User: The target is amino-acid N-acetyltransferase from Halobacteria: MGSVTLHLAEGDLDYAERLLSRSDLPVEDITASPVEMYYATAAAERIGIGGLEEYGDVGLLRSVVVEPSKRGQGYGSMLCESLETIARDRGVETLYLLTTTASDFFASEGYTTVERSIAPDAVQNTTEFGELCPSTAVCMRKTL

The starting antibody Fv is: VH: EVQLVESGGGLIQPGGSLRLSCAASGLIIGLVRISWVRQAPGKGLEWVSVIDVDGKTDYADSVKGRFTISRDNSKNTLYLQMNSLRAEDTAVYYCARMSADISSWGQGTLVTVSS VL: DIQMTQSPSSLSASVGDRVTITCQASQDIENYLNWYQQKPGKAPKLLIYDASLLQTGVPSRFSGSGSGTDFTFTISSLQPEDIATYYCQQDFGFPFTFGQGTRLEIK

Here is the predicted structure of the unmutated complex.
């Protein structure tokens, strides 16, 4: 029912950068990190963004933002499900993320809290894990 | 509760320099996009400068080259270094978080540039 | 820079009146427009964000609408405590410009 369409934001990151900046999220590292940034549309309107970093059979879900005006309509779930489908199709078996404010949302999406030290070295060595997220951020994962 | 407290305002002669501080509690300055906004007496609000989470800065044209925004995360404090001050820089200066649905403002500090 | 033009610059109305303030952007800013209230001697307070979304704790008599270049702020039934200056502000791109302000007085 109802769907979002993901568009790779390669070469035009203005929308992603605007949403990240407005949401108190790092902006500059999306050009320096091996993240693929997507923007999402529903009914021809942009509803949000999200990013994936791939490290073999593990991945990092990051920079997920739904437009404030589009929240409360299930788009967050649709956005995450679409990104998970992309990751699964590429052979990713486990997605990790860090969150300070959305652990209940991601729990409802099937993610479970784990210690940061449980994450594979490839994920732990990312800029997101090592430099950008505060020590209070919760690490979560989902088997795809 | 978020609190932002500006200090460092005062009377300065044209051409002088002044450094404003904004001490934060209830939020971590290095984890938010935060701005300086000013208001000349009897006038409207004017955005002055911003520092993003990753430390990227931007400035209004009227202050570019003269003002520098910075922060010290260990002191949880935002700064505005103001050089080559002019009479038209006279204003109350606010430190403000203006992220989408999140707004926190200090009570302001007055800078008066007069001979 | 994106110019924000408010109308009117001031207005006077009676308690219970419907008050409307408009804001026009010099370019398409989608819905990235905020409305602030500033009472004398106080810092601005966010009332409306993203053109139409009411900030937590703001009374429902306040509302906003519009997109693109033309935006409207409405107080459905003016109260004595609504004496303030109101500003629109765009959050589309730097510099985050404000409108000139609308000073609202009670007759």
């Amino acid at each position: 029912m109802g769907s979002v369409t993901l568009h790779l934001a390669e070469g035009d990151l203005d929308y992603a950068e605007r949403l990240l900046s407005r949401s108190d999220l790092p902006v500059e590292d999306i050009t320096a990190s091996p993240v693929e940034m997507y923007y999402a549309t529903a009914a021809a309107e942009r509803i949000g963004i999200g990013g994936l970093e791939e490290y073999g059979d593990v991945g990092l879900l990051r920079s997920v933002v739904v437009e404030p005006s589009k929240r409360g309509q299930g788009y967050g779930s649709m956005l995450c499900e679409s990104l998970e489908t992309i990751a699964r199709d590429r052979g990713v078996e486990t997605l990790y993320l860090l969150t300070t404010t959305a652990s209940d949302f991601f729990a409802s999406e099937g993610y479970t809290t784990v210690e940061r030290s449980i994450a594979p070295d490839a994920v732990q060595n990312t800029t997101e894990f090592g430099e950008l997220c505060p020590s209070t951020a919760v690490c979560m994962r989902k088997t795809l | 509760e978020v609190q932002l407290v500006e200090s460092g305002g005062g009377l300065i002669q044209p051409g002088g320099s002044l450094r404003l501080s904004c001490a934060a509690s209830g939020l971590i300055i290095g984890l938010v996009r935060i701005s300086w906004v000013r208001q000349a007496p009897g006038k409207g609000l004017e955005w002055v400068s911003v520092i993003d989470v990753d430390g990227k800065t931007d400035y209004a044209d009227s202050v570019k080259g003269r003002f520098t925004i910075s922060r010290d995360n260990s002191k949880n404090t935002l700064y505005l270094q103001m050089n080559s001050l002019r009479a038209e820089d006279t204003a109350v200066y606010y430190c403000a978080r203006m992220s989408a649905d999140i707004s926190s403002w200090g009570q302001g500090t007055l800078v008066t540039v007069s001979s | 820079d994106i110019q924000m033009t408010q109308s009117p610059s001031s207005l006077s109305a009676s308690v219970g009146d419907r008050v409307t303030i408009t804001c026009q952007a010099s370019q398409d800013i989608e819905n990235y427009l905020n409305w602030y209230q500033q009472k004398p001697g106080k810092a601005p307070k966010l009332l409306i964000y993203d053109a139409s979304l009411l900030q937590t704790g703001v009374p429902s008599r306040f509302s906003g609408s519009g997109s693109g270049t033309d935006f409207t702020f409405t107080i459905s039934s003016l109260q004595p405590e609504d004496i303030a200056t109101y500003y629109c502000q765009q959050d589309f791109g730097f510099p985050f410009t404000f409108g000139q302000g609308t000073r609202l007085e009670i007759k």

Advisor: All structures here are computed, and every verdict on binding is a prediction from a modelled interface, not a measurement.

User: Numbering each chain sequentially, with H: for heavy, L: for light and no prefix for the target, what does H:I102→T do?

Advisor: Predicted affinity is essentially unchanged. Neither side chain keeps a contact with the target. Elsewhere, H:K56 loses its salt bridge to E28, apparently at little cost. The starting design remains the incumbent, the best so far and the base for the next trial.

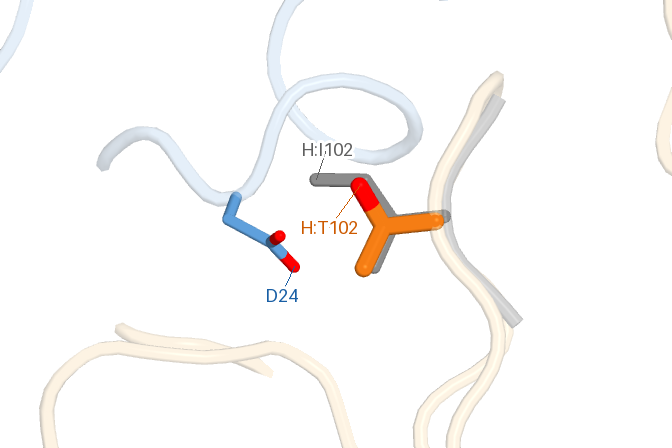
H:I102→T near D24, with the old side chain gray, the new one orange and the target blue. Each close-up shows one of several predicted models, with close polar atoms joined by dashes; some don't hold up in repeat predictions, and the text doesn't count them.

User: What about H:D101→W, L:N31→H and L:F92→K together?

Advisor: They bring a large predicted loss. In the incumbent, L:F92 rests against R18 and makes a backbone hydrogen bond with it, while H:D101 grazes R71 and L:N31 grazes S69. The variant cannot be placed reliably, so its contacts are unknown. Lysine beside R18 could be repelled, but no swap can be singled out.

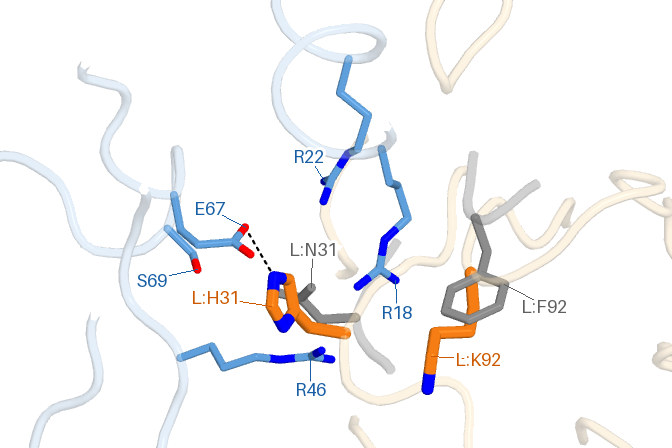
L:F92→K and L:N31→H, with R18, R22, E67 and S69.

User: And L:N31→H alone?

Advisor: The modelled interaction gets stronger. Where asparagine only brushes S69, histidine hydrogen-bonds to E67, probably because its ring puts a donor within reach of the carboxylate. This variant becomes the incumbent.

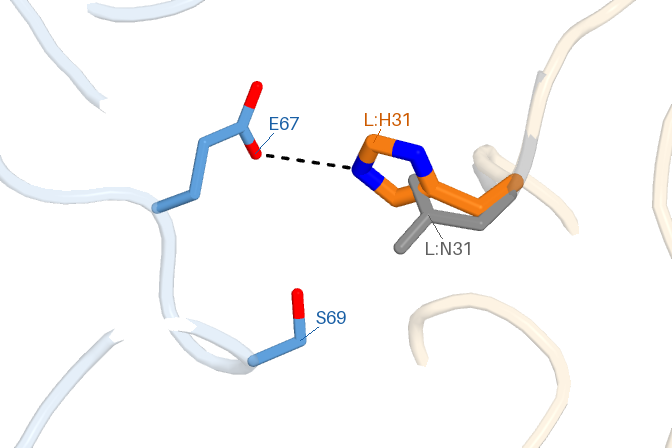
L:N31→H beside E67 and S69.

User: How do H:D54→H, L:H31→K and L:Y32→E fare?

Advisor: Predicted affinity is far lower. Before the swaps, H:D54 hydrogen-bonds to the backbone of V27 and E28, both light-chain residues bond to E67, and L:Y32 lies against R18 and R22. Afterwards there is no trustworthy pose. Trading an aromatic ring for a negative charge near E67 is one plausible cause.

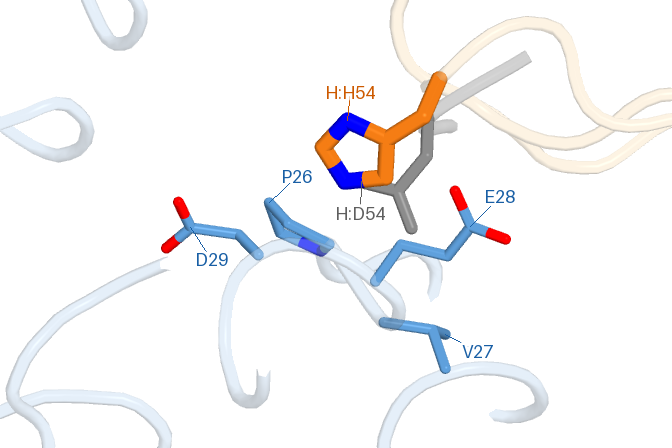
H:D54→H laid onto the earlier design's pose, with P26, V27, E28 and D29.

User: What happens with L:Y32→F?

Advisor: It is a predicted loss. Phenylalanine keeps the packing against R18 and R22 and adds L19, but it has no hydroxyl to bond with E67. That hydrogen bond seems worth more than the extra nonpolar contact, and tyrosine stays.

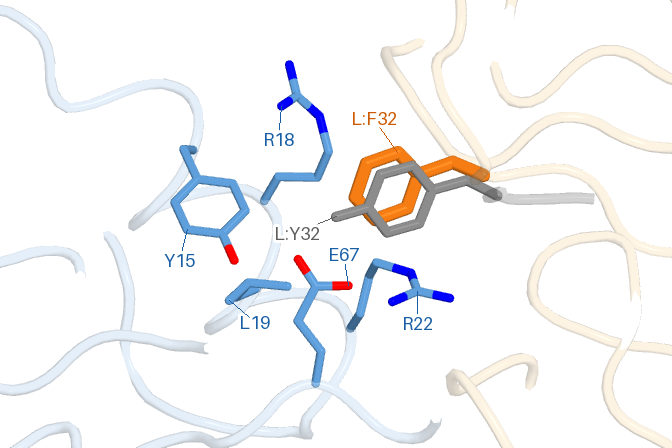
L:Y32→F among Y15, R18, L19, R22 and E67.

User: And with H:D101→Y?

Advisor: The modelled interaction gets much weaker. Aspartate only skims R71, whereas tyrosine settles against P68. However, L:Y49 loses its own contact with P68, and H:V32 comes away from D24. The bulky ring may gain its place by disturbing the surrounding fit.

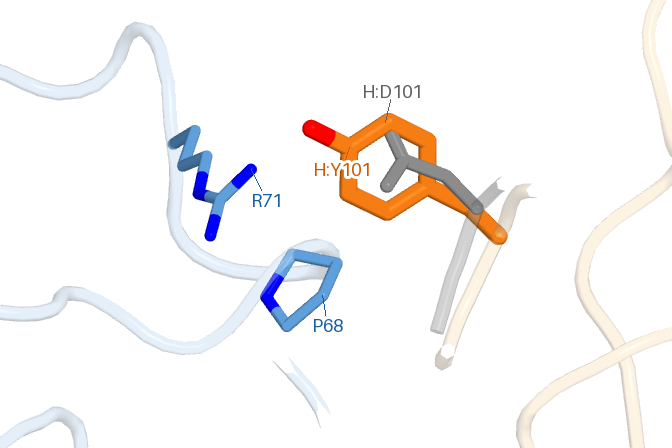
H:D101→Y with P68 and R71.

User: What comes of H:V53→A, H:D54→G and L:D91→N?

Advisor: A large predicted loss follows. Valine covers D24, L25 and P26, but alanine reaches only P26. Glycine gives up the contacts of H:D54, and L:N91 touches R22 without the salt bridge. The bond from L:H31 to E67 also goes, as does some packing on R18 and P68. New salt bridges, H:D101 to R71 and L:E30 to R18, evidently fail to compensate.

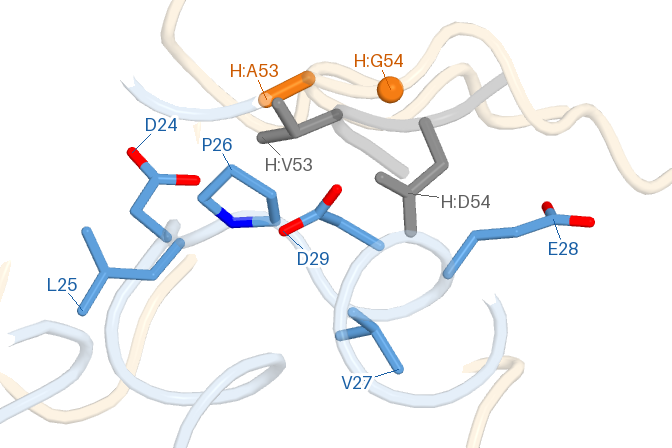
H:D54→G and H:V53→A along the target stretch from D24 to D29.

User: Suppose the swaps are L:H31→K, L:L53→N and L:F92→Y?

Advisor: Predicted affinity is lower. Some contacts look attractive: lysine turns the hydrogen bond with E67 into a salt bridge, and tyrosine adds a hydrogen bond to R18. Asparagine, though, keeps only S69 of leucine's two partners, while H:A100 and H:D101 pick up P68. Losing leucine's nonpolar fit there may be the cost, although this trial does not isolate it.

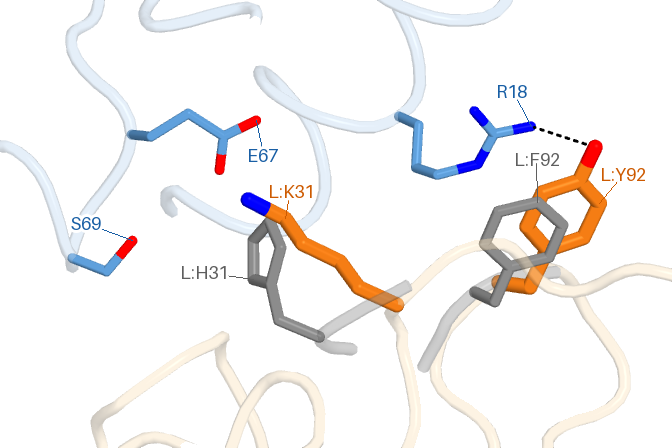
L:F92→Y and L:H31→K, with R18, E67 and S69.

User: How about H:R33→Y, H:D54→N and H:S99→T?

Advisor: The modelled interaction gets weaker. H:Y33 exchanges arginine's hydrogen bond to S21 for one to the L25 backbone, and H:T99 keeps the D24 bond while adding packing from R22 to D24. Meanwhile H:N54 lacks the bonds to V27 and E28, and H:A100 loses its backbone bond with R22. The added contacts may come at the expense of backbone alignment.

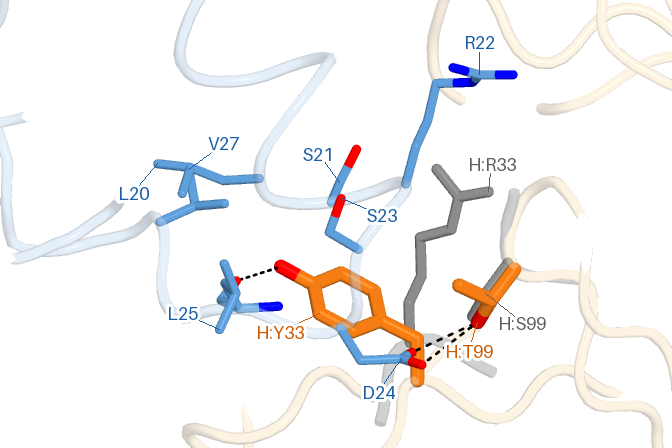
H:R33→Y and H:S99→T, with S21, R22, S23, D24 and L25.

User: What if H:D54→N comes with H:A100→I and L:F92→Y?

Advisor: That combination gives a predicted loss. All three positions keep their contacts, and isoleucine also reaches P68, so the contacts do not explain the result.

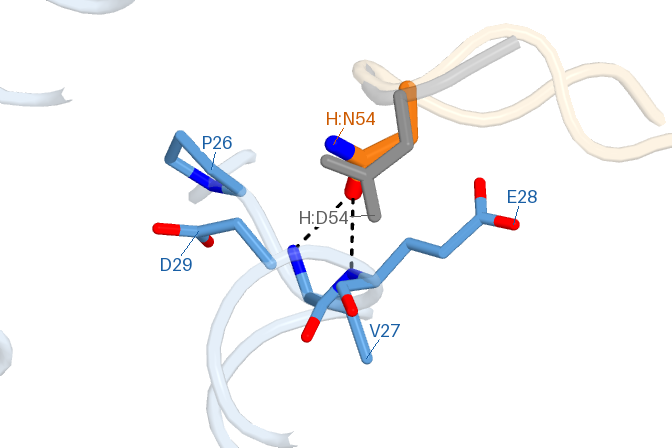
H:D54→N beside P26, V27, E28 and D29.

User: What do L:E30→Y, L:Y32→Q and L:D50→E do?

Advisor: They leave predicted affinity much lower. The incumbent has salt bridges from L:E30 to R46 and from L:D50 to R22, with L:Y32 engaging R18, R22 and E67. No dependable pose emerges for the variant. Removing one charge, repositioning another and deleting the ring may be more than this patch tolerates.

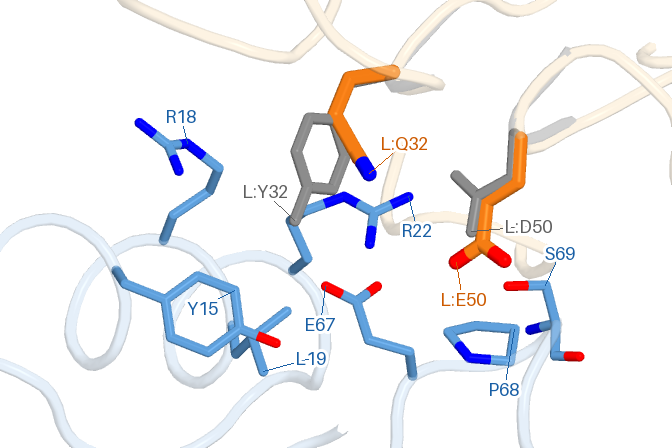
L:Y32→Q and L:D50→E laid onto the earlier design's pose, with R18, R22, E67 and P68.

User: And H:V32→S, H:R33→H and L:Y32→H?

Advisor: The predicted loss is large. The swaps replace the valine against D24, the arginine bonded to S21 and the tyrosine bonded to E67. Smaller side chains might fall short of those partners, but the variant's placement is too uncertain to tell.

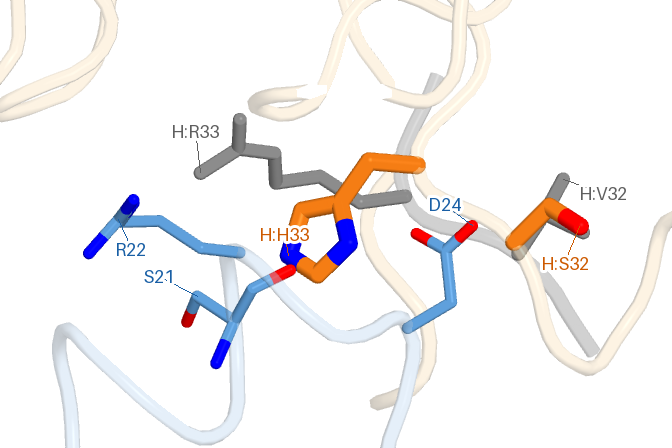
H:R33→H and H:V32→S, with S21, R22 and D24.

User: How does a trial of H:L31→F, H:D101→N and L:Y32→I turn out?

Advisor: The modelled interaction gets far weaker. The heavy-chain positions behave much as before, one against P134 and the other grazing R71. Isoleucine keeps R22 but loses R18 and E67. H:A100 also lets go of R22, and L:H31 of E67, although L:E30 gains a salt bridge to R18. Given the result for L:Y32→F, the missing tyrosine is the likeliest cause, though not a proven one.

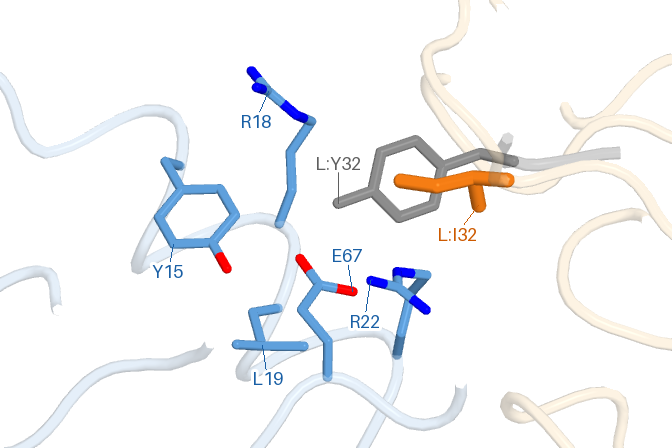
L:Y32→I among Y15, R18, L19, R22 and E67.

User: What about H:L31→E, H:D54→G and L:F96→L?

Advisor: This is a predicted gain, and all three swaps pass into the incumbent. Glutamate touches P134 as leucine does, glycine drops the contacts with P26, V27 and E28, and neither residue at L:96 holds the target. Elsewhere, H:D101 gains a salt bridge to R71. That bridge may help, as may removing a negative charge beside E28. Yet both features also occur in the much weaker modelled variant carrying H:V53→A and L:D91→N, so neither guarantees a gain, and no single swap earns the credit.

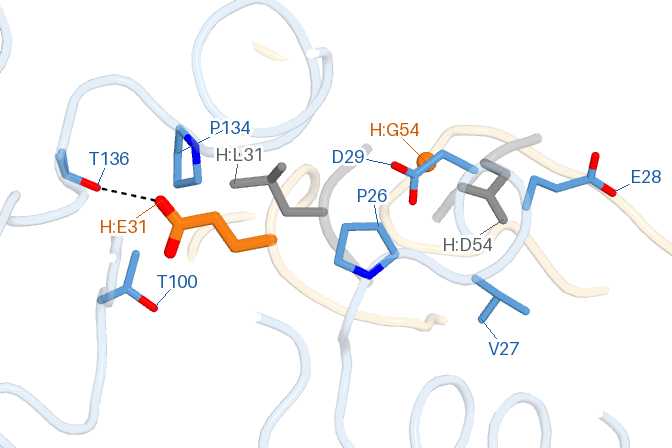
H:D54→G and H:L31→E, with P26, V27, E28, P134 and T136.

User: From there, what does L:L53→H do?

Advisor: Predicted affinity is lower. Histidine keeps S69 but loses P68, which H:A100 and H:D101 now touch. The R71 salt bridge, the bond from L:H31 to E67 and the P134 contact all disappear. Leucine's fit against the nonpolar proline ring may help seat the wider interface.

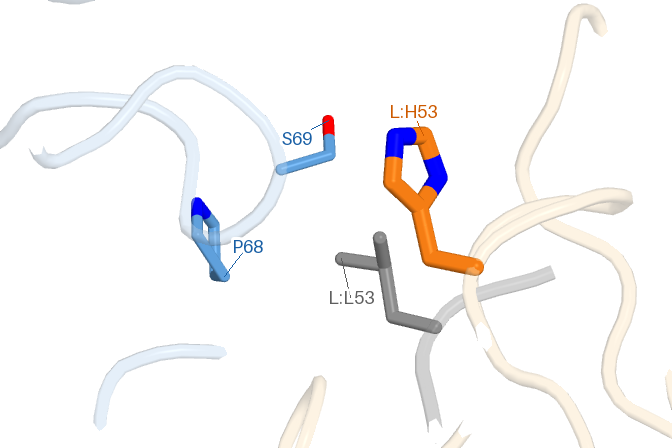
L:L53→H beside P68 and S69.

User: And H:R97→Y, L:L53→I and L:D91→G?

Advisor: The modelled interaction gets weaker. Tyrosine replaces the salt bridge to D24 with a hydrogen bond and packing, glycine offers R22 only a backbone hydrogen bond, and isoleucine misses P68. The bonds from H:S99 to D24 and from L:H31 to E67 go too. Lost charge pairing and altered packing could both contribute.

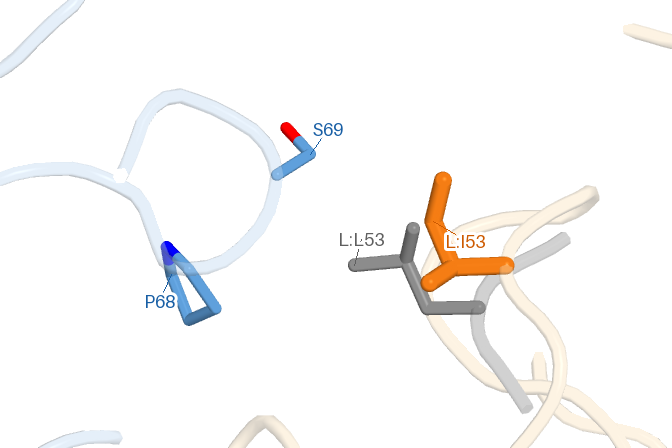
L:L53→I beside P68 and S69.

User: Which design is best overall, and what does this target want from a binder?

Advisor: The best carries L:N31→H, H:L31→E, H:D54→G and L:F96→L. Its modelled interface is confident, and its predicted affinity is far higher than the starting design's: VH: EVQLVESGGGLIQPGGSLRLSCAASGLIIGEVRISWVRQAPGKGLEWVSVIDVGGKTDYADSVKGRFTISRDNSKNTLYLQMNSLRAEDTAVYYCARMSADISSWGQGTLVTVSS VL: DIQMTQSPSSLSASVGDRVTITCQASQDIEHYLNWYQQKPGKAPKLLIYDASLLQTGVPSRFSGSGSGTDFTFTISSLQPEDIATYYCQQDFGFPLTFGQGTRLEIK

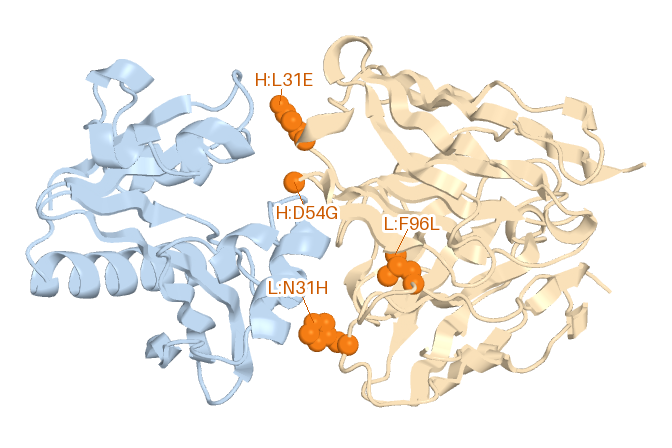
The whole final complex, with the target pale blue, the binder pale orange and side chains that differ from the start as orange spheres.

The predictions favor tyrosine at L:32, with its ring against R18 and R22 and its hydroxyl on E67, and histidine at L:31 as another donor to E67. They also favor leucine at L:53 against P68. Single swaps support each of these choices.

Less directly, they favor keeping complementary charges: L:D50 and L:D91 at R22, L:E30 at R46, H:D101 at R71 and H:R97 at D24. Along the stretch from S21 to P26, the best model uses H:V32 and H:V53 for nonpolar packing, and H:R33, H:S99 and the H:A100 backbone for hydrogen bonds. H:E31, H:G54 and L:L96 are supported only as a set.

The predictions disfavor bulky aromatics at H:101 and every tested replacement of L:Y32 or L:L53. They also caution against swaps that add a local contact while dislodging established ones.